Scientist: An arginine near the target's amino terminus stands out, in a site rich in positive charge. The target is a YlxR domain-containing protein, with this sequence: MIKIRMCICCRKRHQQKSLLRLQVINGKLCEWTRNGRSFYVCNSCIVNKNYAHIICKIHKINSDDSLIKFLKETIFRWQKNNYQK

The starting design is a 94-residue minibinder: MIIDRFKVKLSSGSWITAEPDAEAINLTETYEEFGPPPYAIVVSTSYSFENLESAIKEEIDEEQMGLPEEDLKKVVELGKKAKEAFEAWRKANQ

Structure prediction before any mutation:
């Protein structure tokens, strides 16, 4: 069965495996830990730099340098694993 | 395509909305107050899908919603009602 999920930023439906899956734990953004509720962001919204702002607004977290660094590193790994092979 | 909007309130205070389309029954969770997140639980069911209840339960489990049995029954019934309404709409608009 193909699993469909919604990107939190554009609200469009995508295959789950094509989405970046993230989680907020104790007010900090992280990759999904496989435990607890998560949300999804599509690649086209990642290319649109507004995605980070939308995530911070929805989850009421402050955008700072550590969050930006986390996103850059996480997106780089995710795109490498999903779009270079 | 918007036919009828179906929703049910869960014991947690969030809502599940069912929006059928030509390919699937789409279930979306939202909160009443300023509370994100709208997590889309999308049950991708073709209208040939024989066990809608099983499919809905699998998607709820995949998202780890932890719904009590009473809430789970509400969501399954919501999906069934939405599917029935969409099928009736399609027949009326042929």
């Amino acid at each position: 069965m193909i699993k469909i999920r919604m990107c939190i930023c554009c609200r469009k439906r995508h295959q789950q495996k094509s989405l970046l899956r993230l989680q907020v734990i104790n007010g900090k953004l992280c990759e999904w830990t496989r435990n607890g509720r998560s949300f999804y962001v599509c690649n086209s919204c990642i290319v649109n730099k507004n995605y980070a702002h939308i995530i911070c607004k929805i989850h009421k977290i402050n955008s700072d340098d550590s969050l930006i660094k986390f996103l850059k590193e996480t997106i780089f790994r995710w795109q490498k694993n999903n779009y270079q092979k | 395509m918007i036919i009828d909007r179906f929703k049910v309130k869960l014991s947690s205070g969030s809502w599940i909305t069912a929006e059928p389309d030509a390919e699937a029954i789409n279930l979306t969770e939202t909160y009443e107050e300023f509370g994100p997140p709208p997590y889309a639980i999308v049950v991708s069911t073709s209208y040939s899908f024989e066990n809608l209840e099983s499919a809905i339960k699998e998607e709820i489990d995949e998202e780890q919603m932890g719904l009590p049995e009473e809430d789970l029954k509400k969501v399954v019934e919501l999906g069934k009602k939405a599917k029935e309404a969409f099928e009736a709409w399609r027949k009326a608009n042929q």

Colleague: The structures and binding effects we discuss all come from computation, and none is measured.

Scientist: Is E63R expected to increase the binder's affinity for the target?

Colleague: No, a large decrease is expected. Glu63, in the binder's first helix, forms salt bridges with the target's Arg5 and Arg21, hydrogen-bonds to its Tyr40, and rests against Arg5 and Tyr40. The mutant cannot be placed reliably on the target, so its contacts are unknown. Reversing the charge probably turns attraction into repulsion.

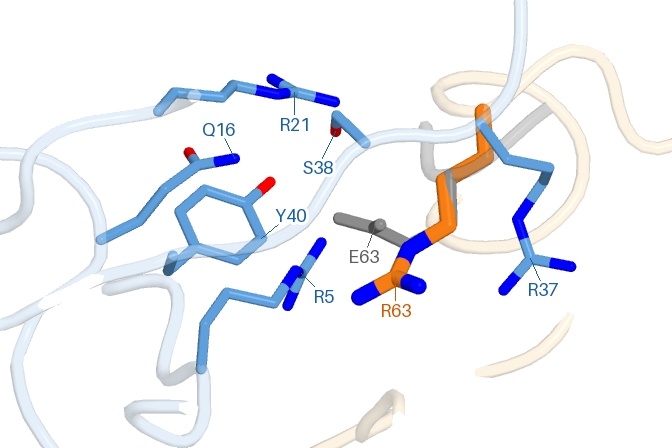
E63R laid onto the earlier design's pose, with the old side chain gray, the new one orange, and target residues including Arg5, Arg21 and Tyr40 blue. Here and below, any dashes link polar atoms that lie close in one sampled model; the text follows the consensus of the predictions, so the two can differ.

Scientist: Could A40L give the binder a tighter hold?

Colleague: No, the predicted hold stays similar. At this position in the binder's fourth strand, alanine and leucine both lie against the target's Met6, so the extra bulk finds no new partner. Binder Glu63 also stops packing against target Tyr40. The starting sequence remains the working design.

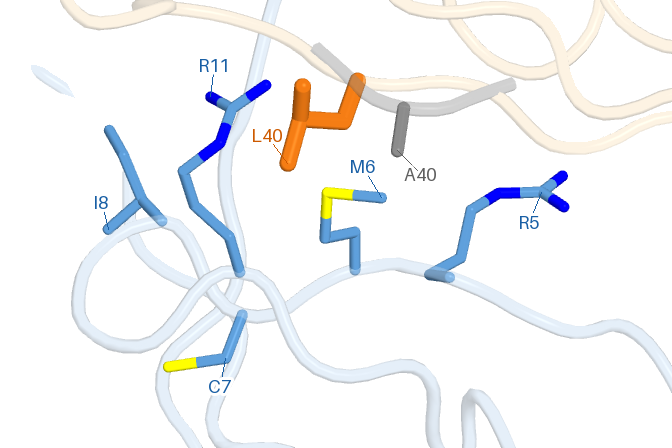
A40L beside the target's Met6, Ile8 and Arg11.

Scientist: Frankly, is T28V bad news for binding?

Colleague: No, the prediction is neutral. Thr28, in the binder's third strand, only grazes target Met6, and valine only grazes target Arg11, so removing the hydroxyl may matter little. Elsewhere, binder Asp21 and Glu23 replace Glu19 as salt-bridge partners of target Arg13. The mutation is not kept.

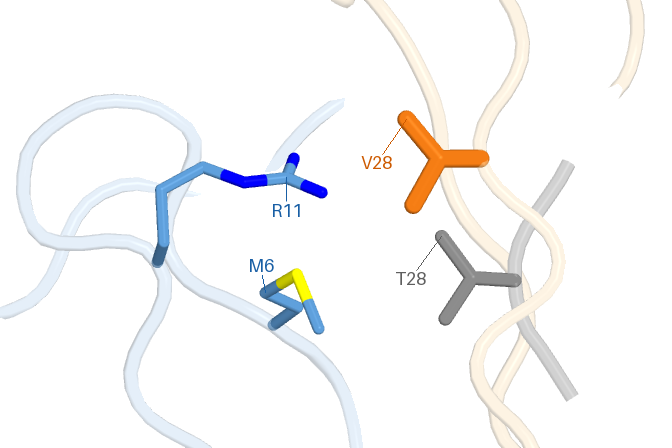
T28V with the target's Met6 and Arg11.

Scientist: Would one expect the mutant with P38L and G66N to bind less well than the working design?

Colleague: No, better binding is expected. In the binder's fourth strand, Pro38 leans on target Arg11, whereas leucine lies against target Ile58 and His59 and makes a backbone hydrogen bond to His59. Leucine offers a longer nonpolar side chain and the backbone NH that proline lacks, which may suit this patch. Binder loop position 66 has no lasting target contact before or after.

Meanwhile, target Arg13 trades binder Glu19 for Asp21, Glu23 and Ala24. The contacts point toward Leu38, but neither mutation is tested alone, so the credit cannot be assigned. Both enter the working design.

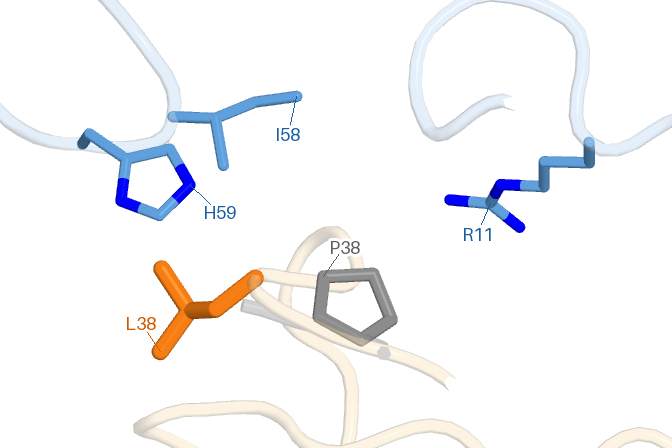
P38L with the target's Arg11, Ile58 and His59.

Scientist: I'm thinking about A40V together with E62D. Worth it?

Colleague: Probably not, as binding is predicted to fall. Valine keeps alanine's contact with target Met6. In the binder's first helix, Glu62 forms salt bridges with target Lys3 and Arg5, while aspartate keeps the Arg5 bridge and merely rests against Lys3. The shorter acid may lack reach, or the branched valine may disturb its neighbours, since binder Thr28 loses its packing against Met6. Neither is carried forward.

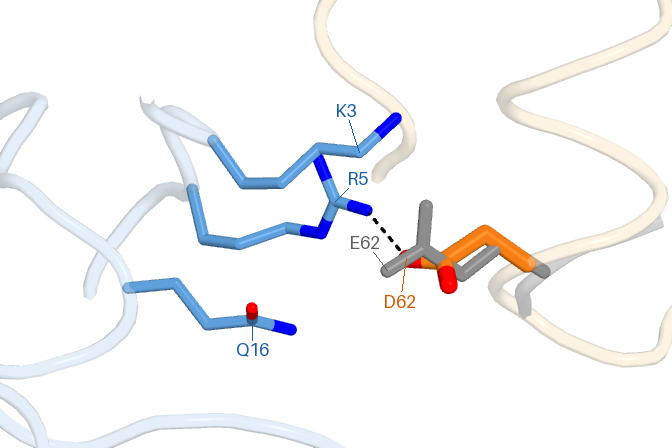
E62D near the target's Lys3, Arg5 and Gln16.

Scientist: Is V42I expected to raise affinity?

Colleague: No, a decrease is expected. Val42, in the binder's fourth strand, nestles against the target's Ile4, Arg5 and Arg13. Isoleucine keeps these and adds target Met6, but binder Ala24 loses its contact with Arg13. Perhaps the extra carbon crowds a space that valine already fills. Valine stays.

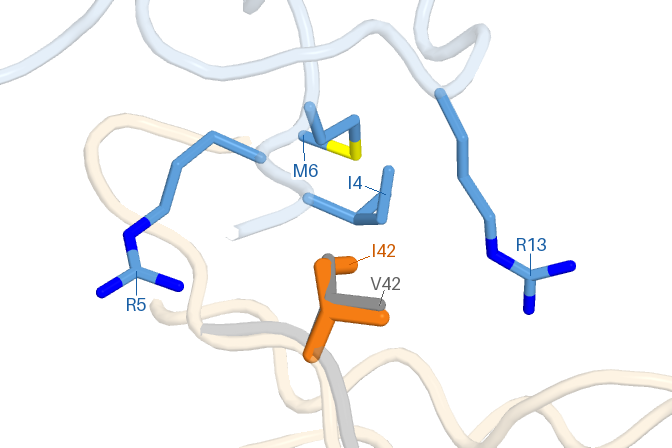
V42I among the target's Ile4, Arg5, Met6 and Arg13.

Scientist: Could V76I tighten the hold on the target?

Colleague: No, a much looser hold is predicted. Position 76 is in the binder's second helix, where neither side chain steadily touches the target, so the contacts don't explain the result. Disturbed packing within the binder is one possibility. The working design is unchanged.

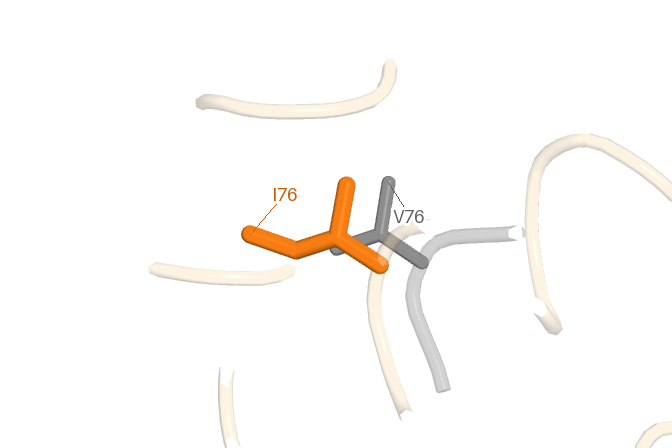
V76I, with no target residue close enough to be drawn.

Scientist: Is P37D bad news for binding?

Colleague: Yes, predicted binding suffers. Pro37, in a binder loop, sits against target Met6 and Arg11, while aspartate only brushes target Ile8, Arg11 and Ile58. An acid might seem a natural partner for arginine, but no salt bridge forms here. Proline's nonpolar ring probably fits better and may steady the loop, so it stays.

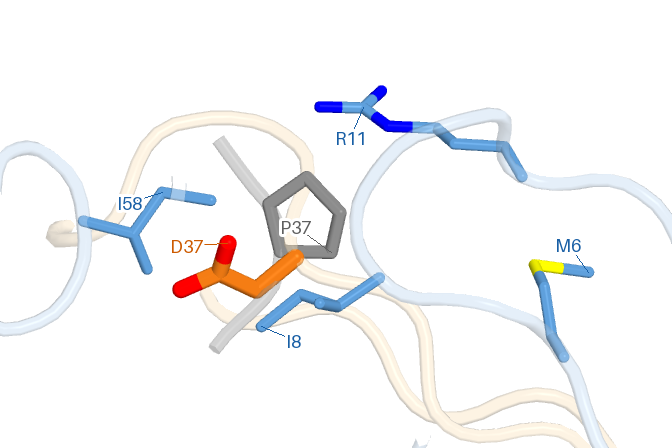
P37D with the target's Met6, Ile8, Arg11 and Ile58.

Scientist: Is weaker binding expected from D21A combined with E63A?

Colleague: Yes, weaker binding is predicted. The binder's loop residue Asp21 gives up its salt bridge to target Arg13. Binder Ala63 loses glutamate's links to target Arg5, Arg21 and Tyr40, and just skims target Gly36 and Arg37. Leaving arginines without these acidic partners is the likely cost, though each mutation's share is unknown. The pair is dropped.

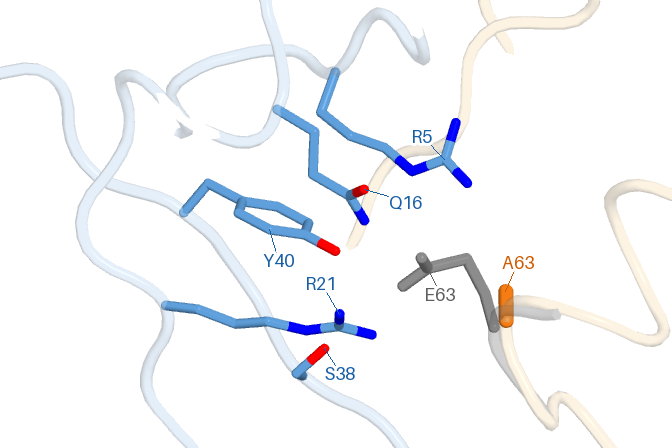
E63A near the target's Arg5, Arg21 and Tyr40.

Scientist: What about N51K? Is it worth making?

Colleague: Probably, yes. A gain in binding is predicted, and it joins the working design. Neither asparagine nor lysine at this spot in the binder's first helix keeps contact with the target. Elsewhere, binder Ala24 gains a backbone hydrogen bond to target Arg13 and binder Glu62 settles against target Lys3, while binder Val42 leaves Arg13. The benefit seems indirect, and its cause is unclear.

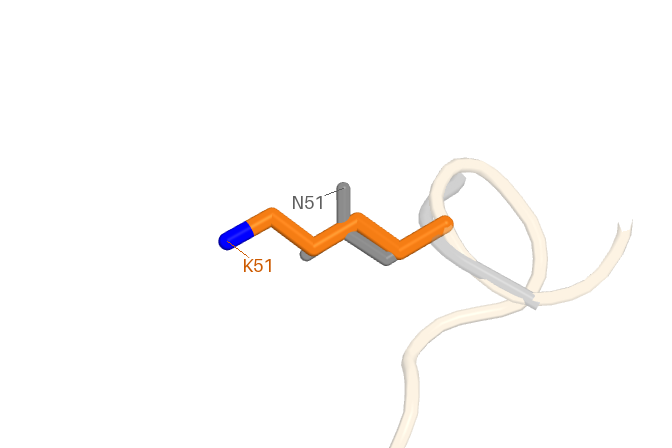
N51K, with no target residue near enough to show.

Scientist: Is Y39W expected to increase affinity?

Colleague: No, a large decrease is expected. Tyr39, in the binder's fourth strand, fits against the target's Arg37, Ser38, Phe39 and His59. Tryptophan makes only glancing contact with target Met6, Arg37 and Ser38, and the binder's neighbouring Leu38 comes away from target Ile58. The double ring is probably too large to seat in the same place. Tyrosine is retained.

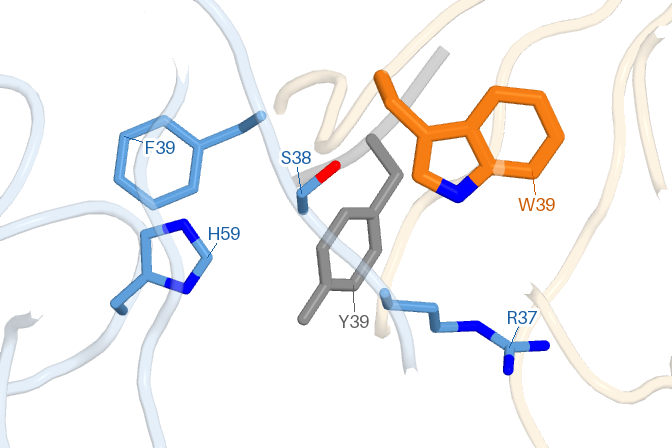
Y39W beside the target's Arg37, Ser38, Phe39 and His59.

Scientist: Could E19G give a firmer grip?

Colleague: No, the modelled grip is far looser. In the working design, Glu19 in the binder's second strand forms a salt bridge with target Arg11, whereas glycine has no lasting contact. Binder Ala24 and Asn26 also lose their hydrogen bonds to target Arg13. Besides removing a charge, flexible glycine may loosen the sheet that presents those residues. Glutamate stays.

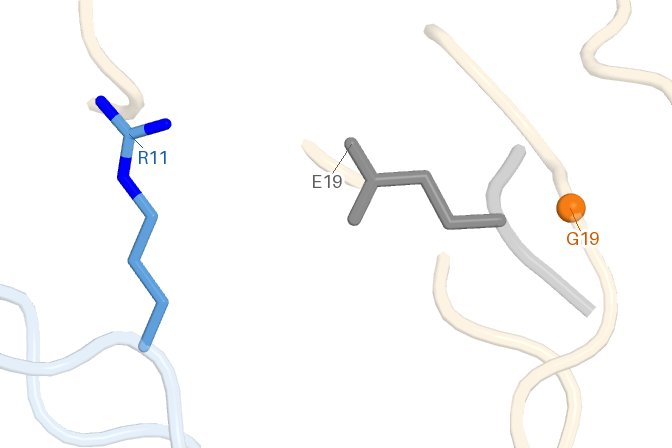
E19G with the target's Arg11.

Scientist: Plainly put, is T17I bad news for binding?

Colleague: No, it's good news: computed binding rises, and the working design takes it on. Position 17 is in the binder's second strand and has no steady target contact with either residue. Binder Val42 regains its contact with target Arg13, while binder Glu23 loses its bridge to that arginine. Isoleucine suits strands and might improve the binder's own packing, but the contacts leave the reason open.

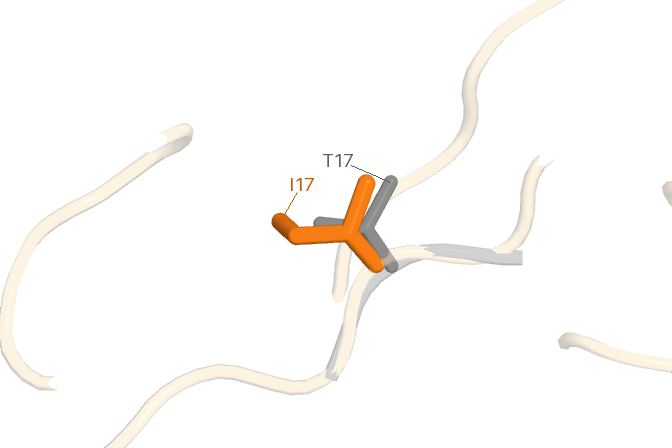
T17I, with no target residue within drawing range.

Scientist: Would one expect the L38F mutant to bind less well than the working design?

Colleague: Yes, far weaker binding is predicted. Phenylalanine preserves leucine's packing and backbone hydrogen bond with target His59, but loses target Ile58. Next door, binder Pro37 comes off target Ile8. A rigid, flat ring seems to fit this patch less well than a branched aliphatic chain, and the mutation is set aside.

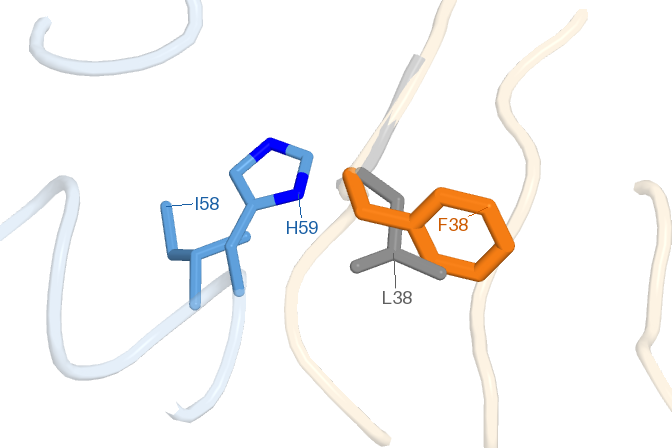
L38F beside the target's Ile58 and His59.

Scientist: Consider E29L with E62S. Worth it?

Colleague: Probably not, since binding is predicted to drop. Glu29, in the binder's third strand, has a salt bridge with target Arg37, which leucine hardly reaches. Binder Ser62 offers a hydrogen bond to target Arg5 in place of glutamate's bridges to target Lys3 and Arg5. Both mutations remove negative charge facing a positive surface, so either or both could be responsible. Neither is kept.

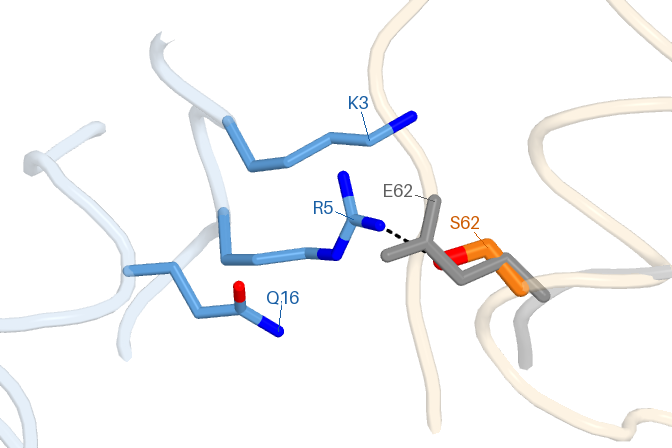
E62S near the target's Lys3, Arg5 and Gln16.

Scientist: Is L38Q expected to improve affinity?

Colleague: No, a decrease is expected. Like leucine, glutamine lies against target Ile58 and His59 and makes the backbone hydrogen bond, so its own contacts don't explain the loss. Its polar amide may suit Ile58 less well. As with phenylalanine, binder Pro37 also parts from target Ile8. Leucine stays.

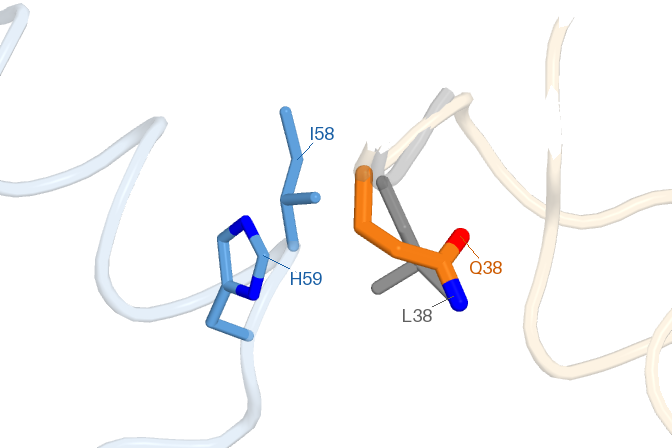
L38Q beside the target's Ile58 and His59.

Scientist: Which design comes out best overall?

Colleague: The one carrying T17I, P38L, N51K and G66N. It is predicted to bind far better than the start, with a confidently modelled interface. Its sequence is: MIIDRFKVKLSSGSWIIAEPDAEAINLTETYEEFGPPLYAIVVSTSYSFEKLESAIKEEIDEEQMNLPEEDLKKVVELGKKAKEAFEAWRKANQ

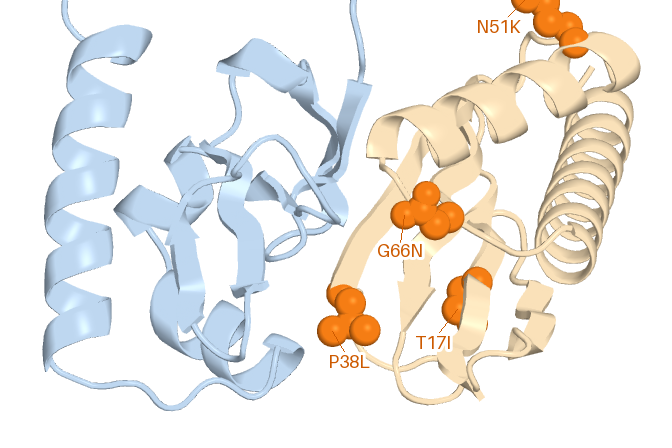
The whole final complex, with the target pale blue, the binder pale orange, and the side chains changed by T17I, P38L, N51K and G66N as orange spheres.

Scientist: So what does this target want from a binder?

Colleague: The predictions favor acids placed to meet its basic side chains. The binder's Glu63 meets target Arg5 and Arg21, and its Glu19 meets target Arg11. Binder Asp21, Glu29 and Glu62 pair with target Arg13, Arg37 and Lys3 respectively, though the case for keeping them rests on double mutants.

They also favor closely fitted packing: binder Pro37 against target Met6 and Ile8, binder Leu38 against target Ile58 and His59, binder Tyr39 against target Phe39 and its neighbours, and binder Val42 against target Ile4. Binder position 40 accepts alanine or leucine. Away from the interface, they prefer Ile17, Lys51 and Val76 in the binder, for reasons that remain uncertain.

They argue against a positive charge at binder position 63, glycine at 19, aspartate at 37, phenylalanine or glutamine at 38, and extra bulk at 39 or 42.